# Shaping a nanobody against a teneurin TTR-like domain

How can a binder cover a greasy strand while accommodating the charges at either end? That is the problem posed by this site on a teneurin TTR-like domain-containing protein from Strongyloidea. All structures and binding outcomes here come from computation, not experiment.

Target: MVSVIRGRVVWNGGASSESTSTVALPGVRVSDAANPLYGFTLTRLDGEFDLLVNGGRTVNLQFLRSPFQRIKRSVYVPPNEIVIVDPIRMARDELVLN

Starting nanobody: QVQLVESGGGLVQPGGSLRLSCAASGFTLSSYITGWFRQDPGKEREFVAALFRDGDEAAYADSVKGRFTISRDNAKNTLYLQMNNPKPEDTAVYYCARSDGDGLSLRARGIDYWGQGTQVTVSS

Numbering is sequential along each chain. The nanobody's CDR3 pairs with the backbone of target Ile82 and Ile84, while its CDR2 meets target Asp86, Pro87 and Arg89. Each variant is compared with the working design, the best so far.

## 1. Arg109Gly

CDR3's Arg109 packs against target Pro78, hydrogen-bonds to the Pro79 backbone and forms a salt bridge with Glu81. What happens without its side chain?

Prediction: Binding strengthens, and the mutation is kept. Glycine only grazes Glu81, and binder Ser105 loses its hydrogen bond there. The lost contacts do not explain the gain; perhaps the loop settles more easily.

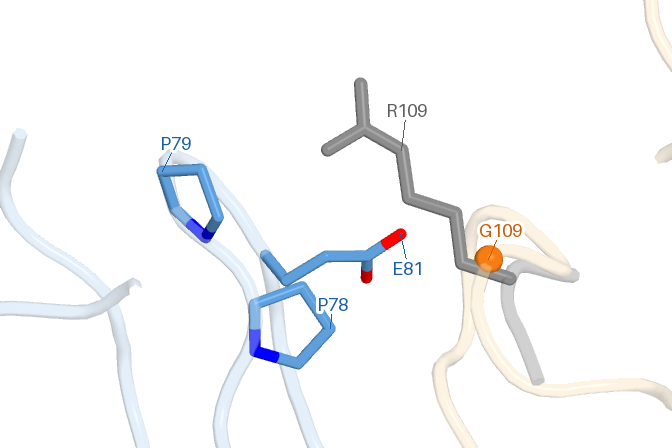
Arg109Gly beside target Pro78, Pro79 and Glu81, with the old side chain gray, the new residue orange and target residues blue. Dashes in these pictures mark polar contacts in a single prediction; a bond that most other predictions lack is treated as absent in the text.

## 2. Phe52Glu and Gly103Ala

CDR2's Phe52 covers target Ile84 through Pro87, and CDR3's Gly103 brushes Val75 and Val83 through Val85. How do an acid and an added methyl fare?

Prediction: The effect is strongly negative, with no reliable pose. Charge near Asp86 or crowding at 103 could be responsible.

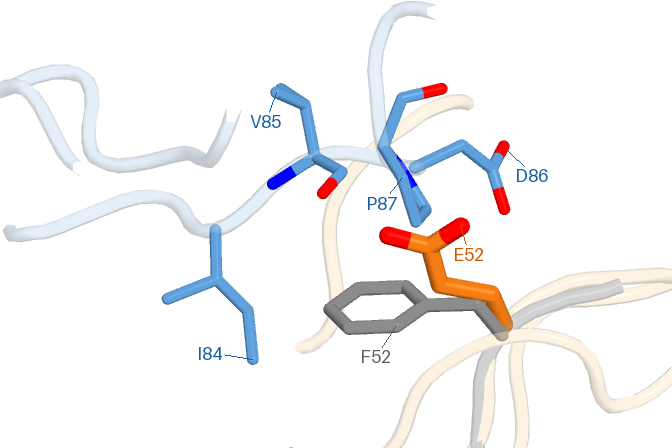
Phe52Glu, laid onto the earlier pose, with target Ile84 through Pro87.

## 3. Glu57Asp and Leu106Ile

Binder Glu57 pairs with target Arg8 and touches Pro87. Leu106 bonds to the Ile82 backbone and packs against Ile82 and Ile84. Do these conservative changes matter?

Prediction: Together they boost binding, and both carry forward. Asp57 pairs with Arg89, which binder Asp56 releases. Ile106 retains leucine's contacts, while binder Ile33 gains target Val85 and Arg107 gains Ile82. Neither mutation can be credited alone.

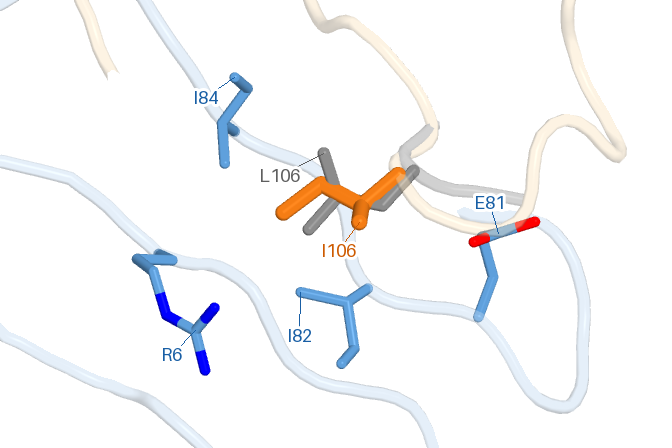
Leu106Ile with target Arg6, Glu81, Ile82 and Ile84.

## 4. Phe52Ser

Is the Phe52 ring, lying across target Ile84 through Pro87, needed?

Prediction: Binding is about the same, and the working design stands. Serine touches only Pro87. Binder Asp57 switches to target Arg8, and new backbone-mediated bonds to Arg8 and Tyr76 may offset the lost packing.

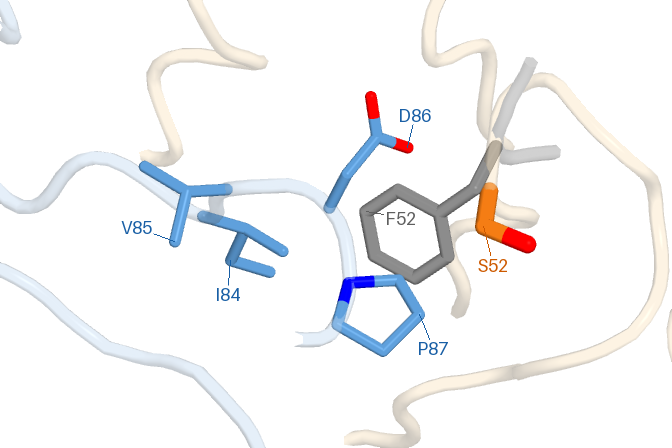
Phe52Ser with target Ile84 through Pro87.

## 5. Arg107Tyr

CDR3's Arg107 hydrogen-bonds to target Asn80 and Glu81 and packs against Glu81 and Ile82. Can tyrosine substitute?

Prediction: This is a much poorer binder. Tyrosine rests on Pro78, Glu81 and Val83 without those hydrogen bonds. A flexible cation may suit this acidic spot better.

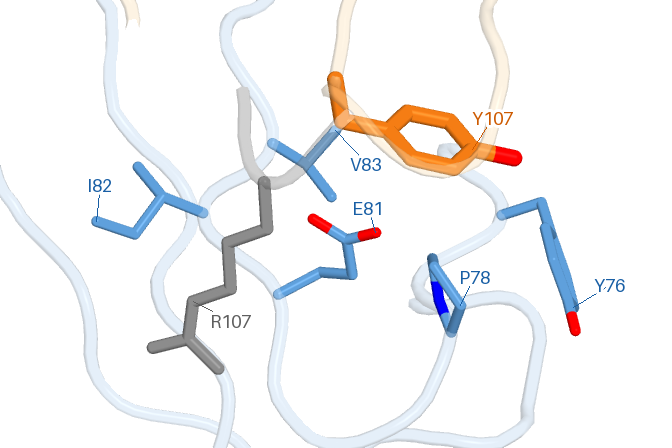
Arg107Tyr, with the old binder laid onto the new pose, near target Pro78, Glu81, Ile82 and Val83.

## 6. Leu104Ile

CDR3's Leu104 meets target Ile84 through both backbone bonding and side-chain packing. What does moving its branch point do?

Prediction: Binding weakens sharply. The backbone bond survives, but the packing goes, and binder Arg107 loses Asn80 and Ile82. Variant 4 tolerates losing that Ile84 packing, so branching near the backbone may disturb the loop more widely.

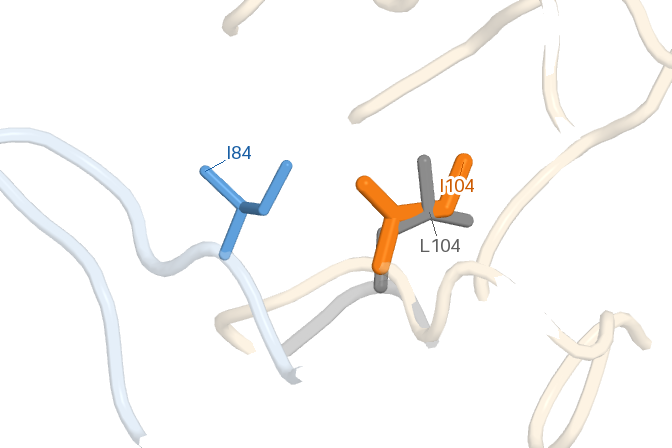
Leu104Ile with target Ile84.

## 7. Arg107Lys

Can another cation take Arg107's place against target Asn80, Glu81 and Ile82?

Prediction: The effect is strongly negative. Lysine still bonds to Asn80 and Glu81 but leaves Ile82, and binder Ile33 loses Val85. In this background, charge alone seems insufficient.

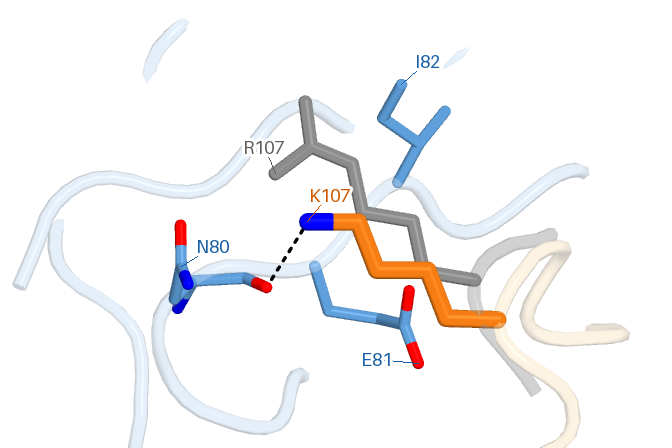
Arg107Lys with target Asn80, Glu81 and Ile82.

## 8. Asp102Phe and Gly103Ala

CDR3's Asp102 skims target Ser74, Val75 and Ile84 through Asp86, with Gly103 similarly light against the neighboring valines. Would more hydrophobic bulk help?

Prediction: Binding is greatly diminished, and no dependable pose emerges. Crowding is plausible. Gly103Ala also appears in variant 2, but is never tested alone.

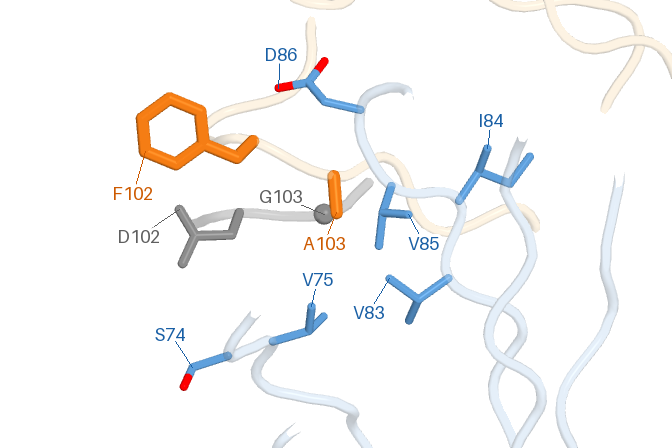
Asp102Phe and Gly103Ala with target Ser74, Val75 and Val83 through Asp86.

## 9. Gly103Tyr

Gly103 lightly touches target Val75, Val83, Ile84 and Val85. What does an aromatic ring do here?

Prediction: It severely weakens binding, leaving the pose uncertain. The loop probably needs glycine's small size or backbone freedom.

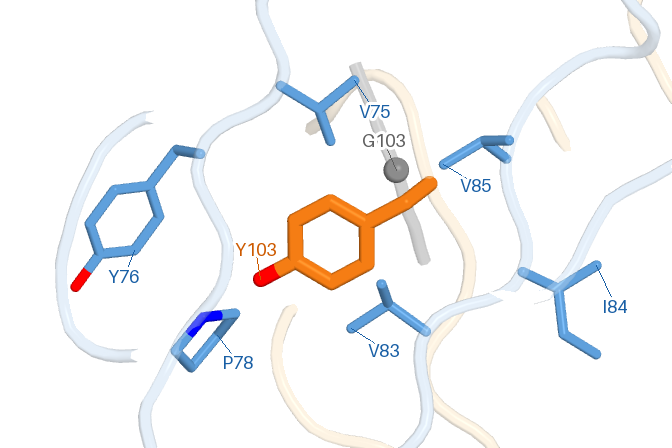
Gly103Tyr with target Val75, Tyr76 and Val83 through Val85.

## 10. Asp57Met

CDR2's Asp57 touches target Pro87 and forms a salt bridge with Arg89. How does a neutral, flexible chain compare?

Prediction: Methionine makes a far poorer binder. It packs against Thr22 and Pro87, which apparently cannot repay the lost charge pairing.

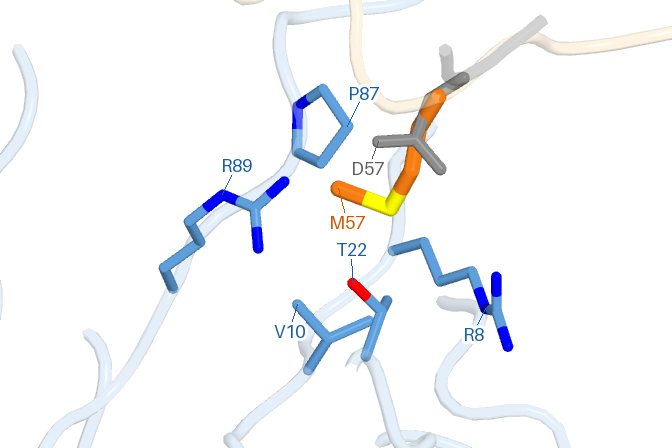
Asp57Met with target Arg8, Thr22, Pro87 and Arg89.

## 11. Asp57Phe

Could a ring replace Asp57 against target Pro87 and Arg89?

Prediction: Binding again diminishes steeply. Phenylalanine contacts Val10, Thr22, Pro87 and Arg89 but makes no salt bridge. Both substitutions suggest that an acid matters between target Arg8 and Arg89.

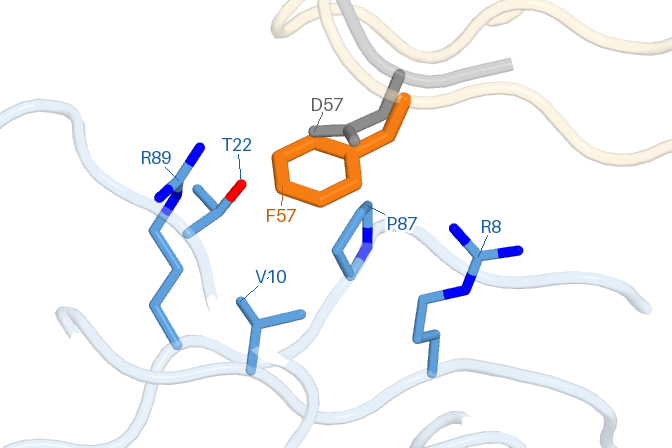
Asp57Phe with target Arg8, Val10, Thr22, Pro87 and Arg89.

## 12. Asp102Gly

Asp102 makes only glancing contact with target Ser74, Val75 and Ile84 through Asp86. What follows from removing its side chain?

Prediction: The effect is positive, and this becomes the working design. Glycine grazes Val75 and Val85. Binder Gly101 gains a backbone bond to target Tyr76, although framework Phe47 leaves Ile84. Added flexibility, or removing an acid near Asp86, may let the loop approach.

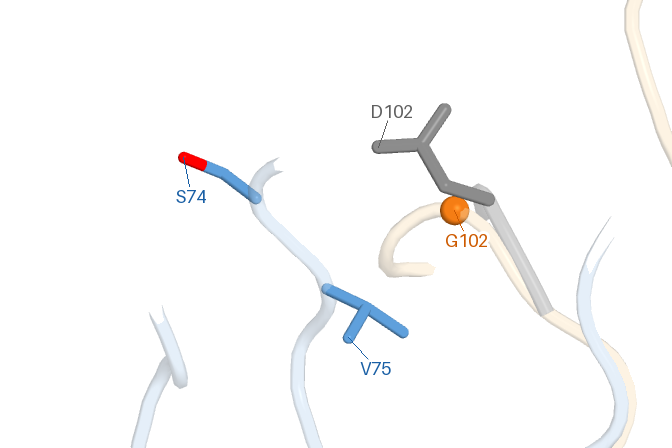
Asp102Gly with target Ser74 and Val75.

## 13. Ile106Leu and Arg107Lys

Ile106 packs against target Ile82 and Ile84, and Arg107 against Glu81 and Ile82, both also bonding through their backbones. What if they change together?

Prediction: Binding is essentially unchanged, and the pair is not adopted. Their contacts persist, and Leu106 adds a backbone bond to Glu81. Unlike in variant 7, lysine keeps Ile82, perhaps helped by Leu106 or Gly102.

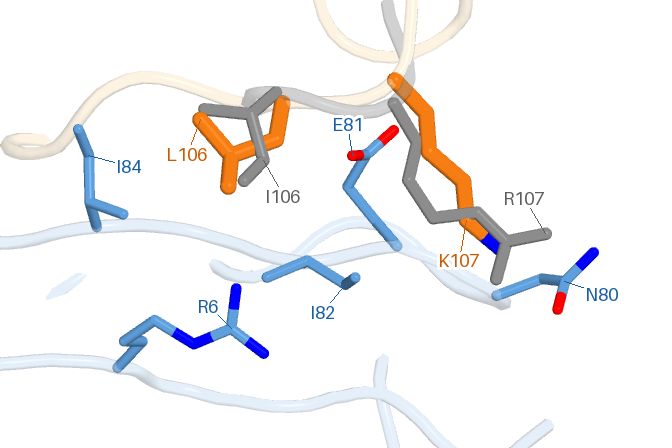
Ile106Leu and Arg107Lys with target Asn80, Glu81, Ile82 and Ile84.

## 14. Asp54Trp

CDR2's Asp54 forms a salt bridge with target Arg89. Can tryptophan serve instead?

Prediction: Binding weakens greatly. The ring packs against Pro87 and Arg89, and binder Gly110 loses its bond to Glu81. As at 57, charge pairing seems worth more than added surface.

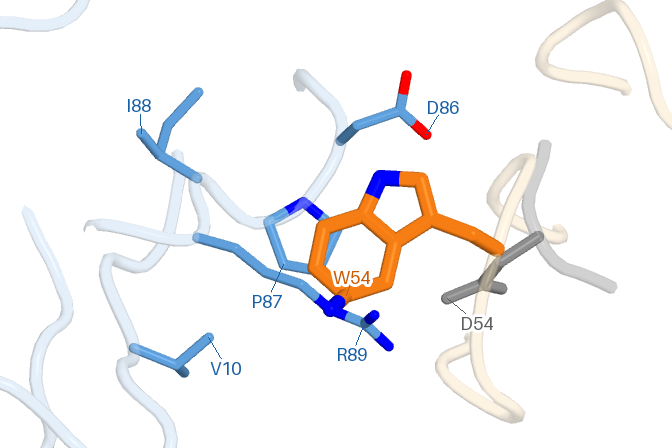
Asp54Trp with target Asp86, Pro87 and Arg89.

## 15. Ile106Lys

Ile106 bonds to the target's Ile82 backbone and sits against Ile82 and Ile84. How does lysine fare?

Prediction: It gives a much poorer binder with no trustworthy pose. Burying a charge against these isoleucines is probably costly.

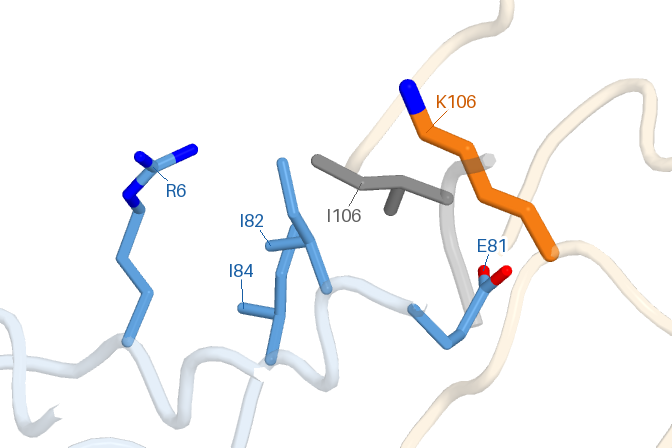
Ile106Lys with target Arg6, Glu81, Ile82 and Ile84.

## 16. Arg107Asn and Gly110Arg

Binder Arg107 and Gly110 both bond to target Glu81 through their backbones, and Arg107 also packs against Glu81 and Ile82. Can the arginine be relocated?

Prediction: The effect is severely negative, with no settled pose. Lost packing at 107, crowding at 110, or both could explain it.

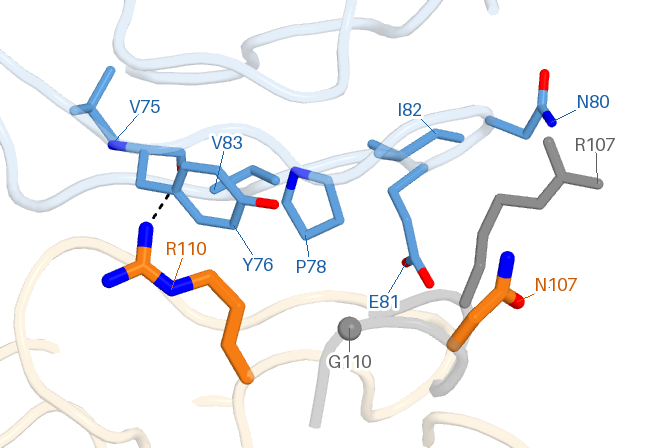
Arg107Asn and Gly110Arg with target Pro78 and Asn80 through Val83.

## What the target wants

The best design is variant 12, carrying Glu57Asp, Asp102Gly, Leu106Ile and Arg109Gly. It is a far better predicted binder than the start, with a confidently modelled interface.

Final nanobody: QVQLVESGGGLVQPGGSLRLSCAASGFTLSSYITGWFRQDPGKEREFVAALFRDGDDAAYADSVKGRFTISRDNAKNTLYLQMNNPKPEDTAVYYCARSDGGGLSIRAGGIDYWGQGTQVTVSS

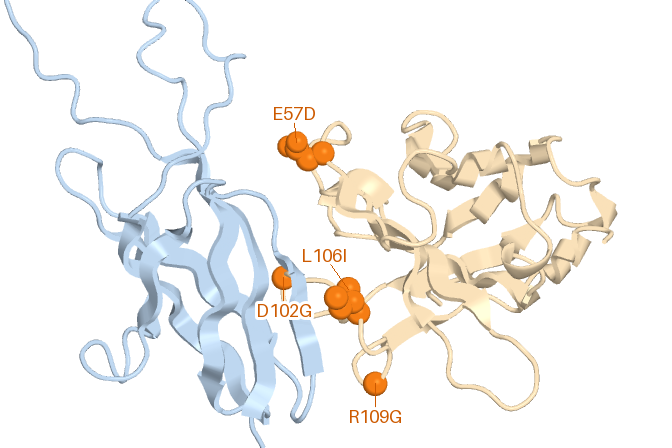
The final complex, with the target pale blue, the binder pale orange and side chains that differ from the start as orange spheres.

The predictions favor a CDR3 that pairs its backbone with target Tyr76, Ile82 and Ile84. They favor leucine at binder position 104, isoleucine or leucine at 106, and arginine at 107, where lysine is tolerated in only one background tried. Glycine suits 102, 103 and 109, apparently letting the loop lie close.

In CDR2, they favor acids at 54 and 57 facing target Arg89. Binder Arg53 pairs with target Asp86, though it is never varied, and Phe52 can give way to serine.

The changes they disfavor are bulk at 103, isoleucine at 104, lysine at 106, tyrosine at 107, and trading the CDR2 acids for hydrophobic contact.